Designing a nanobody against a SnoaL-like protein from Corynebacterium

How does a binder grip a surface that is partly greasy and partly charged? The target here is a SnoaL-like domain-containing protein from Corynebacterium, possibly just one domain of it. At this site, leucines, prolines and a tryptophan lie among arginines, aspartates and a histidine. Covering the nonpolar side chains releases water, but covering the polar ones costs energy unless they find new partners.

Target sequence: MTDCQKNPALTSVFRIRDAINSRNLTGLEELFTEDFLDLTDPSGSPRGVEGYMKTLEHFARTLGMHVEEEAIIETPDRIIARVTEHGKGVASIHGEEAAGRPYTIDAVHIFHTRGDLIAAHWGLRNSLDMLVQLGLVEPPRGRK

Starting nanobody: EVQLVESGGGLVQAGGSLRLSCVASGITISNSILAWYRQPPGNERDWVATIFGGSTYYADSVKGRFTVSRDNAKNTLYLQMNSLEPEDTATYYCWDYDRQIWGQGTLVTVSS

Structure prediction before any mutation:
């Protein structure tokens, strides 16, 4: 017999989704700890809240992203969201025209939580697949 | 009780190598964001490297010379330090970001 593990930051994770889907990120910074780290990009230094907010703006405005949650797994200090991200590009990406081109990809986001706040984020997205769908890169040669 | 214990420090000649260890107890390190920091004599603690899962991050001053890794079976975080320079002289600390806990440190001295 296992008690259900509840995470007080779950509402904050849903607010991020809703902010992206409504294109309104106003006040979203309050959901994160002051020392928040975005650990998604393994090739750079970890980004703070300001950097992560720029990523969310990019999702909402440049990619026209709509997020649908497929599964949520909670522990006392973690939230894992398996999602579908879809939309149509609404602006140029890397100097290439992407407006109006559809995409649909899967993603997983892991949020480290501290009380009702988000202290870190790591995400895995099918980014190459998305860029291929947007027409910004050619499909990989041969087998993947 | 969560504890982090560093070891492997010592005196090494410039150009040499050392591997530092940080043994964790009371936590499973694969679930944690872990980091190495260093404090040169008379200076503030500086960030060196961070590891979470398969993702690793490095300060510019150590990129290409230092490698952070972990061994989940031994619940141990490592810092492999190559091509050491006198400027790498410091007390090295491991840090558990999720629990906000420091180890007690291990001294590395690099002589010219």
């Amino acid at each position: 017999m296992t008690d259900c593990q509840k995470n007080p930051a779950l509402t904050s994770v849903f607010r991020i989704r809703d902010a992206i889907n409504s294109r309104n990120l106003t006040g979203l910074e309050e959901l994160f700890t002051e020392d928040f780290l975005d650990l998604t990009d393994p090739s750079g230094s970890p980004r703070g809240v300001e950097g992560y907010m720029k990523t969310l703006e990019h999702f909402a405005r440049t990619l026209g992203m709509h997020v649908e949650e497929e599964a949520i797994i909670e522990t006392p200090d973690r939230i894992i969201a398996r999602v579908t991200e879809h939309g149509k590009g609404v602006a140029s990406i890397h100097g290439e025209e992407a407006a109006g081109r559809p995409y649909t990809i899967d993603a997983v986001h892991i949020f480290h939580t501290r009380g009702d706040l988000i202290a870190a984020h790591w995400g895995l997205r099918n980014s190459l697949d998305m860029l291929v769908q947007l027409g910004l890169v050619e499909p990989p040669r041969g087998r993947k | 009780e969560v504890q982090l214990v560093e070891s492997g420090g010592g005196l090494v000649q410039a150009g040499g190598s050392l591997r530092l260890s940080c043994v964790a107890s009371g936590i499973t390190i694969s679930n944690s964001i872990l980091a190495w920091y260093r404090q040169p004599p008379g200076n503030e603690r500086d960030w060196v490297a961070t590891i979470f899962g398969g993702s690793t991050y490095y300060a510019d001053s150590v990129k290409g010379r230092f490698t952070v890794s972990r061994d989940n079976a031994k619940n141990t975080l490592y810092l492999q330090m190559n091509s050491l320079e006198p400027e790498d002289t410091a007390t090295y600390y491991c840090w558990d970001y999720d629990r906000q806990i420091w180890g007690q440190g291990t001294l590395v001295t690099v002589s010219s």

Residues are numbered sequentially along each chain, not by an antibody scheme. The nanobody meets the target with its CDR loops and framework residue Trp47. All structures and binding effects here are computed, and none has been checked by experiment. Each round mutates the current lead, initially the starting nanobody, and is compared with it.

Round 1. Y57V puts a small, branched side chain in CDR2. The binder's Tyr57 lies against the target's Leu39, Asp41, Pro42 and Pro46 and hydrogen bonds to the Leu39 backbone. The mutation is predicted to diminish binding and is dropped. The model yields no reliable pose, so any explanation is tentative, but valine has no hydroxyl and is probably too short to span this loop.

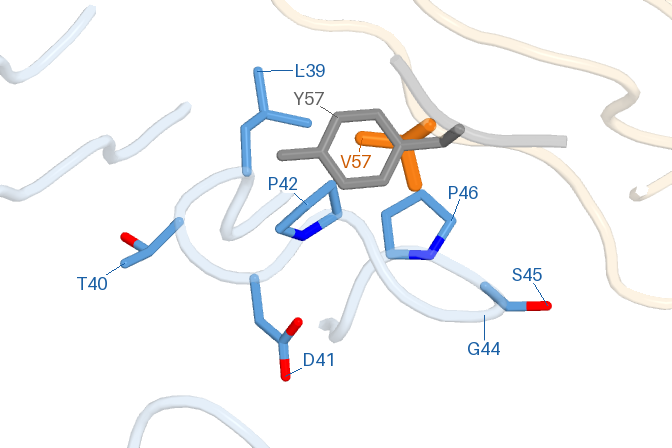
Y57V beside the target's Leu39 to Pro46 loop, with the old side chain in gray, the new one in orange and target residues in blue. These views use one predicted model apiece and draw its polar contacts as dashes; the discussion ignores those that don't recur across predictions.

Round 2. Y57I replaces the same tyrosine, and its contacts along the target loop, with a side chain one carbon larger than valine. The calculation disfavors it, and Tyr57 stays. Again the complex cannot be modeled with confidence. Isoleucine is very hydrophobic, which suggests that greasiness alone is not enough here.

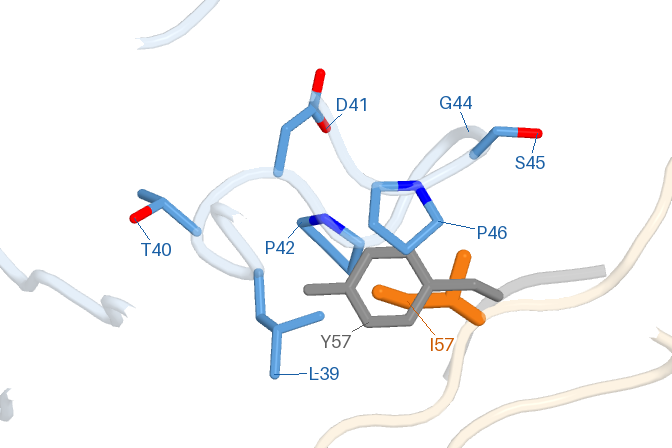
Y57I next to target residues Leu39, Asp41, Pro42 and Pro46.

Round 3. Y57L moves the branch point farther from the backbone, once more in place of the ring that covers the target's Pro42 and Pro46. This variant is predicted to bind more weakly and is set aside. Its placement is also uncertain. Prolines often stack well on aromatic faces, so these aliphatic replacements may be missing the ring, the hydroxyl or both.

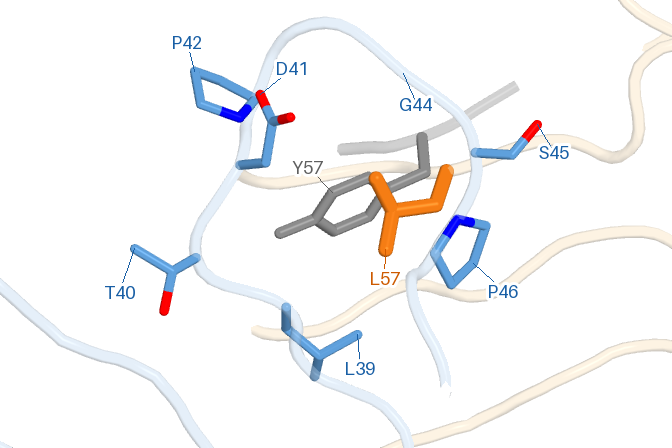
Y57L with the target loop that includes Leu39, Pro42 and Pro46.

Round 4. Y97F removes a hydroxyl in CDR3. The binder's Tyr97 rests on the target's Asp35, Leu37 and Ala119 and hydrogen bonds to the backbones of Asp35 and Ala119. The change is predicted to boost binding, and it enters the current lead. Phe97 keeps the packing and gives up those bonds, while a backbone hydrogen bond to the target's Arg114 appears. Perhaps the hydroxyl never repaid the cost of leaving water, or the plain ring settles in more comfortably.

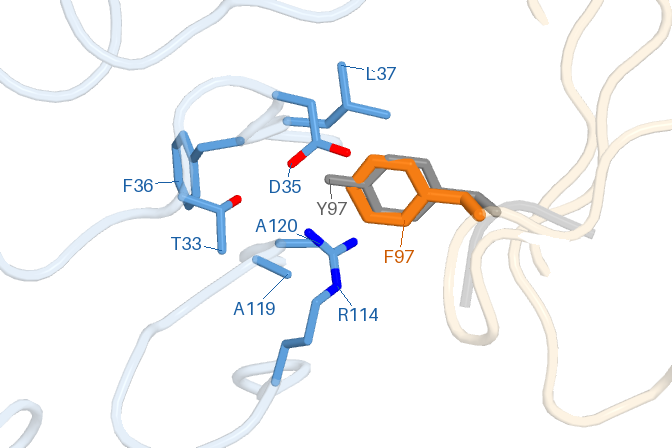
Y97F among target residues Asp35, Leu37, Arg114 and Ala119.

Round 5. I33F enlarges a CDR1 side chain that nestles against the target's Leu39 and His112. The calculation strongly disfavors the mutation, so Ile33 remains. There is no dependable structure to inspect, but a rigid ring may simply not fit the space that isoleucine fills.

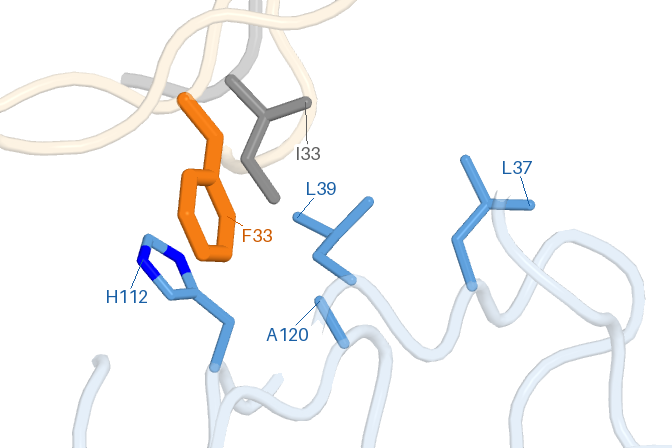
I33F near target residues Leu37, Leu39 and His112.

Round 6. N31P introduces proline in CDR1, where the binder's Asn31 makes a backbone hydrogen bond with the target's Arg78. Predicted binding is essentially unchanged, and the current lead keeps asparagine. Pro31 preserves the bond. Because the contact involves the main chain, the side chain's identity plausibly matters little.

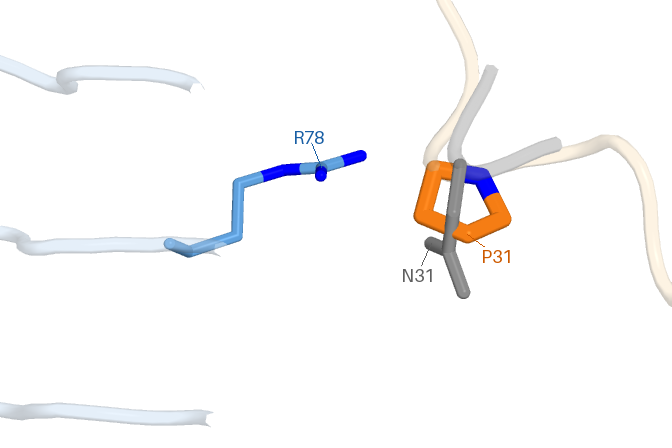
N31P beside the target's Arg78.

Round 7. S32R brings a long, positively charged side chain to the next position, where the binder's Ser32 only grazes the target's Arg78. Weaker binding is predicted, and the mutation is discarded. Arg32 ends up close to Arg78, so repulsion between like charges is the likely cause.

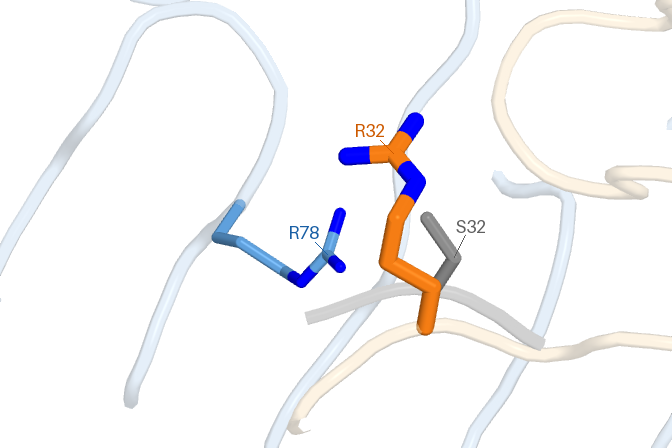
S32R and the nearby target residue Arg78.

Round 8. D98N swaps an acid for its neutral amide in CDR3. The binder's Asp98 forms a salt bridge with the target's Arg78 and a hydrogen bond with His112. The mutation is disfavored by the calculation and left behind. Asn98 still bonds to His112 but loses the salt bridge. Since the side chains are nearly identical in shape, the missing charge probably explains the result.

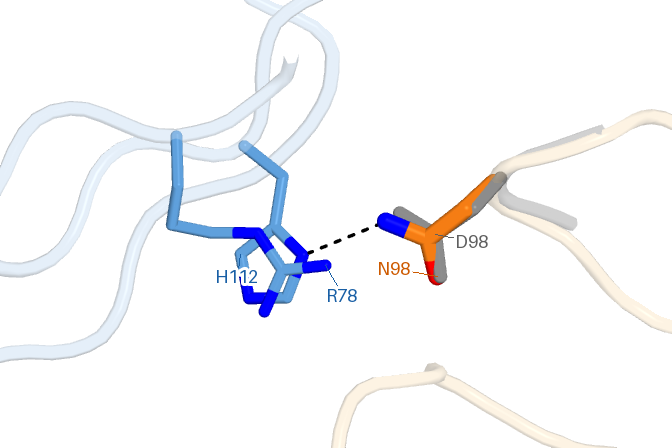
D98N with target residues Arg78 and His112.

Round 9. I33W puts the largest side chain of all where the binder's Ile33 touches the target's Leu39 and His112. The variant is predicted to bind much more weakly and goes no further. As with phenylalanine, no trustworthy pose emerges. Together these results suggest a snug space with little room for an aromatic ring.

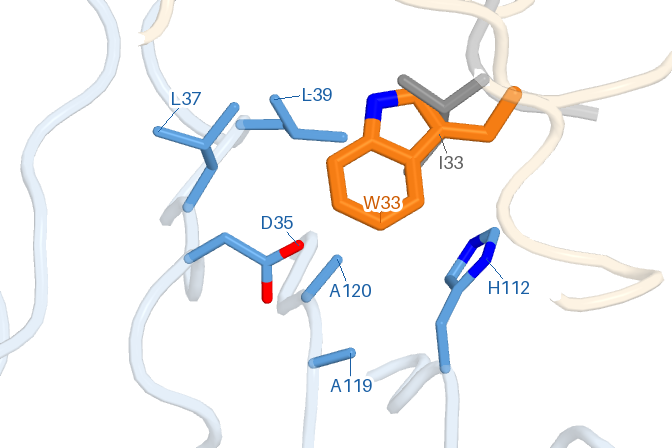
I33W surrounded by target residues including Leu37, Leu39 and His112.

Round 10. S32D places a negative charge at the binder's Ser32, which has only a glancing contact with the target's Arg78. The calculation favors this mutation, and the current lead now carries S32D/Y97F. Asp32 forms a salt bridge with Arg78. Opposite charges at this position give opposite outcomes, which makes electrostatics a persuasive explanation.

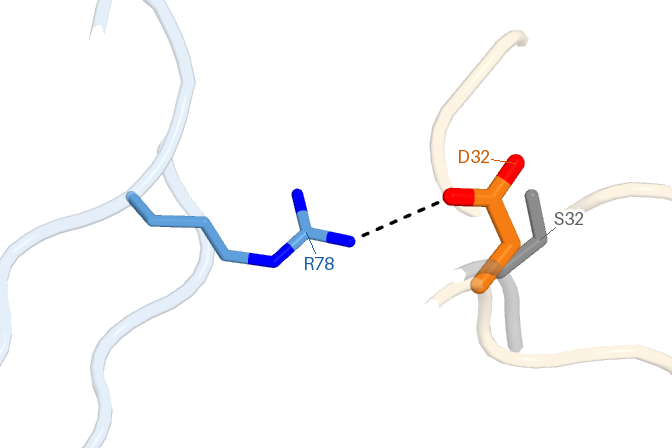
S32D next to the target's Arg78.

Round 11. Q100K adds a positive charge in CDR3, where the binder's Gln100 leans on the target's Arg114. The calculation shows no clear preference, so glutamine is retained. Lys100 keeps the packing while bringing a like charge near Arg114. The contacts do not explain why this costs so little, though a flexible lysine may be able to turn its tip toward water.

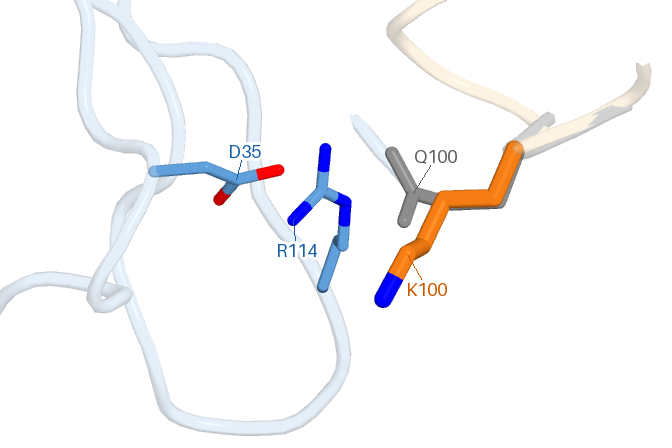
Q100K near target residues Asp35 and Arg114.

Round 12. D98L substitutes a nonpolar side chain for the binder's Asp98, which pairs with the target's Arg78 and both touches and hydrogen bonds to His112. The mutation is predicted to diminish binding sharply, and Asp98 stays. The model cannot place this variant reliably. Leucine can form neither the salt bridge nor the hydrogen bond, which may be why it fares worse than asparagine did.

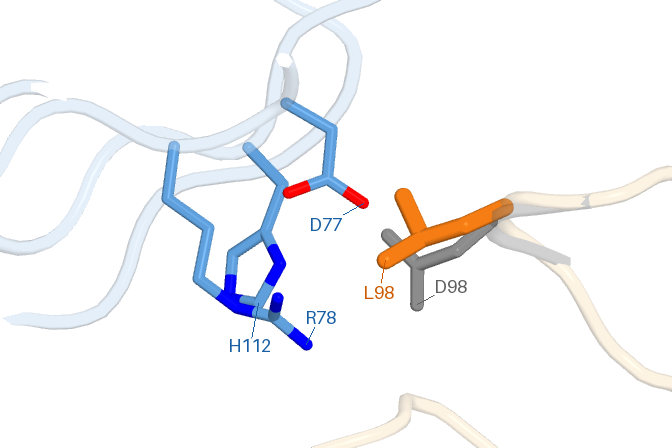
D98L beside target residues Asp77, Arg78 and His112.

Round 13. S55V/Y57F changes two CDR2 residues together. The binder's Ser55 just brushes the target's Pro42, while Tyr57, in the current lead, covers Leu39, Pro42 and Pro46 and hydrogen bonds to the Leu39 backbone. The double mutant is predicted to bind more tightly, and both mutations are carried forward. Val55 now sits against Pro42, and Phe57 lies along Leu39, Asp41, Pro42 and Pro46 without the hydrogen bond. Broader nonpolar coverage of the loop is a plausible reason, although neither mutation can be credited alone. With Val55 present, at least, the hydroxyl appears dispensable.

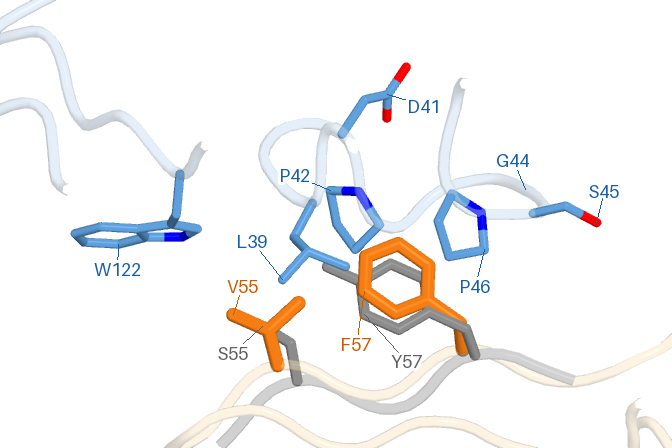
S55V/Y57F along the target's Leu39 to Pro46 loop, with Trp122 also drawn.

Round 14. F97L trades the CDR3 ring for a smaller hydrophobic side chain. The binder's Phe97 contacts the target's Asp35, Leu37 and Ala119 and makes a backbone hydrogen bond with Arg114. Predicted binding falls steeply, so phenylalanine is kept. Leu97 retains Leu37 and the backbone bond but loses touch with Asp35 and Ala119. This patch seems to need the reach and flat face of a ring.

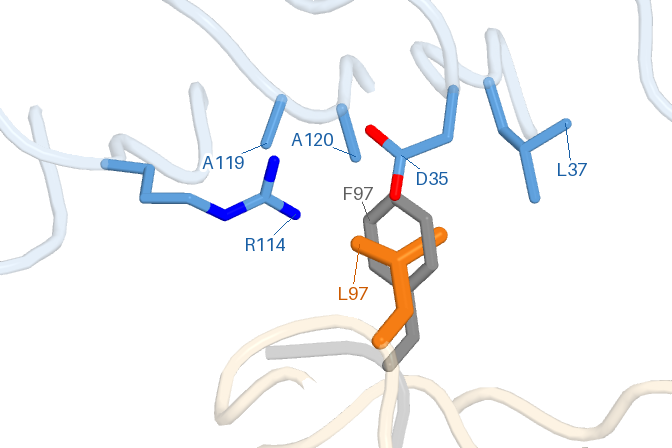
F97L among target residues Asp35, Leu37, Arg114 and Ala119.

Round 15. F52Y adds a hydroxyl to the CDR2 ring that sits against the target's Leu39, His112 and Trp122. The mutation is favored by the calculation and joins the current lead. Tyr52 keeps that packing and gains a hydrogen bond to His112, the likely source of the improvement. The preference is the reverse of that at position 97, so a hydroxyl's value appears to depend on its exact surroundings.

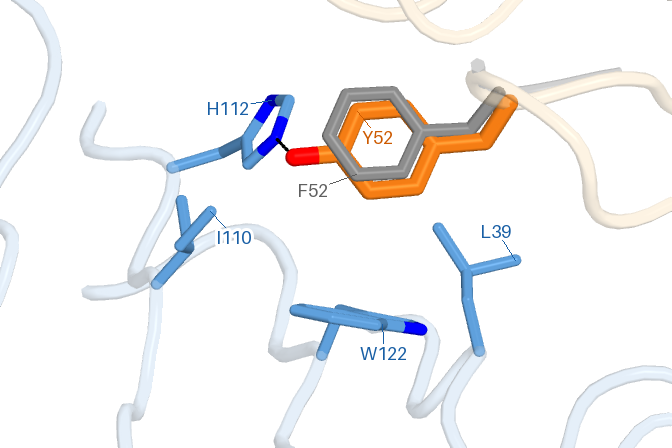
F52Y with target residues Leu39, Ile110, His112 and Trp122.

Round 16. Y52M puts a flexible thioether in place of the binder's Tyr52, which contacts the target's Leu39 and Trp122 and both touches and hydrogen bonds to His112. This variant is predicted to bind more weakly, and tyrosine remains. Met52 still reaches Leu39 and Trp122 but loses His112 entirely, and the binder's Val55 no longer rests on the target's Pro42. The ring may therefore help position CDR2 as well as make its own contacts.

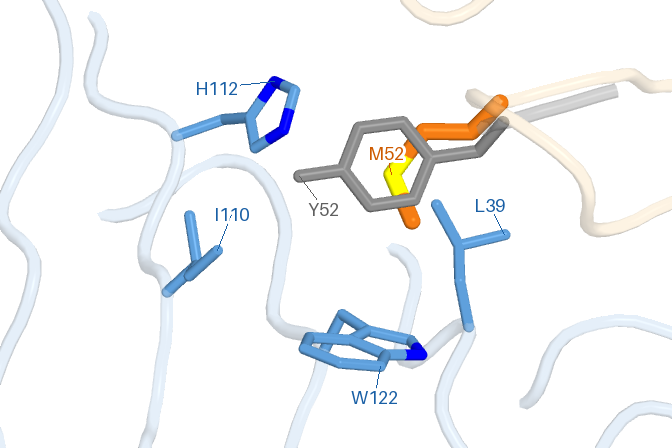
Y52M near target residues Leu39, Ile110, His112 and Trp122.

The best design overall carries S32D/F52Y/S55V/Y57F/Y97F. It is predicted to bind much more tightly than the starting nanobody, and its interface is modeled with confidence.

Final nanobody: EVQLVESGGGLVQAGGSLRLSCVASGITISNDILAWYRQPPGNERDWVATIYGGVTFYADSVKGRFTVSRDNAKNTLYLQMNSLEPEDTATYYCWDFDRQIWGQGTLVTVSS

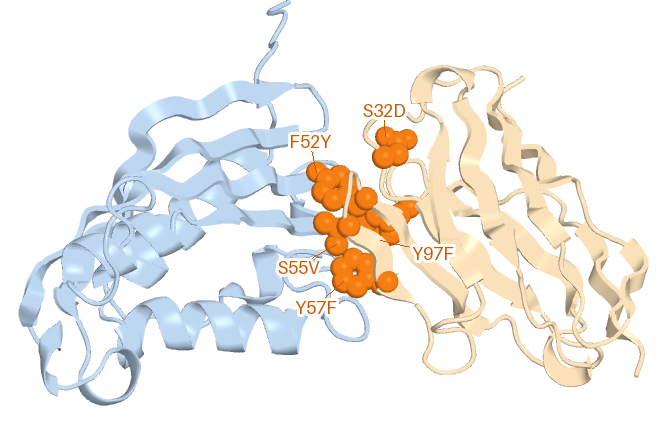
The whole final complex, with the target in pale blue, the binder in pale orange and the side chains that differ from the start as orange spheres.

So what does this target want? The predictions favor aromatic rings at binder positions 52, 57 and 97. Tyrosine suits 52, where it covers the target's Leu39 and Trp122 and bonds to His112. Phenylalanine suits 97, against the target's Asp35, Leu37 and Ala119. Along the proline-bearing loop, the calculation prefers Phe57 and Val55 as a pair, with the binder's Trp47 also resting on the target's Ser45 and Pro46.

The predictions also favor negative charge around the target's Arg78, supplied by the binder's Asp32 and Asp98, with Asp98 bonding to His112 as well. Binder position 33 does best with its compact isoleucine, while positions 31 and 100 tolerate the substitutions tried. The changes to avoid, by these calculations, are a positive charge at 32, loss of the acid at 98, a bulky ring at 33, and nonaromatic replacements for the rings at 52, 57 and 97.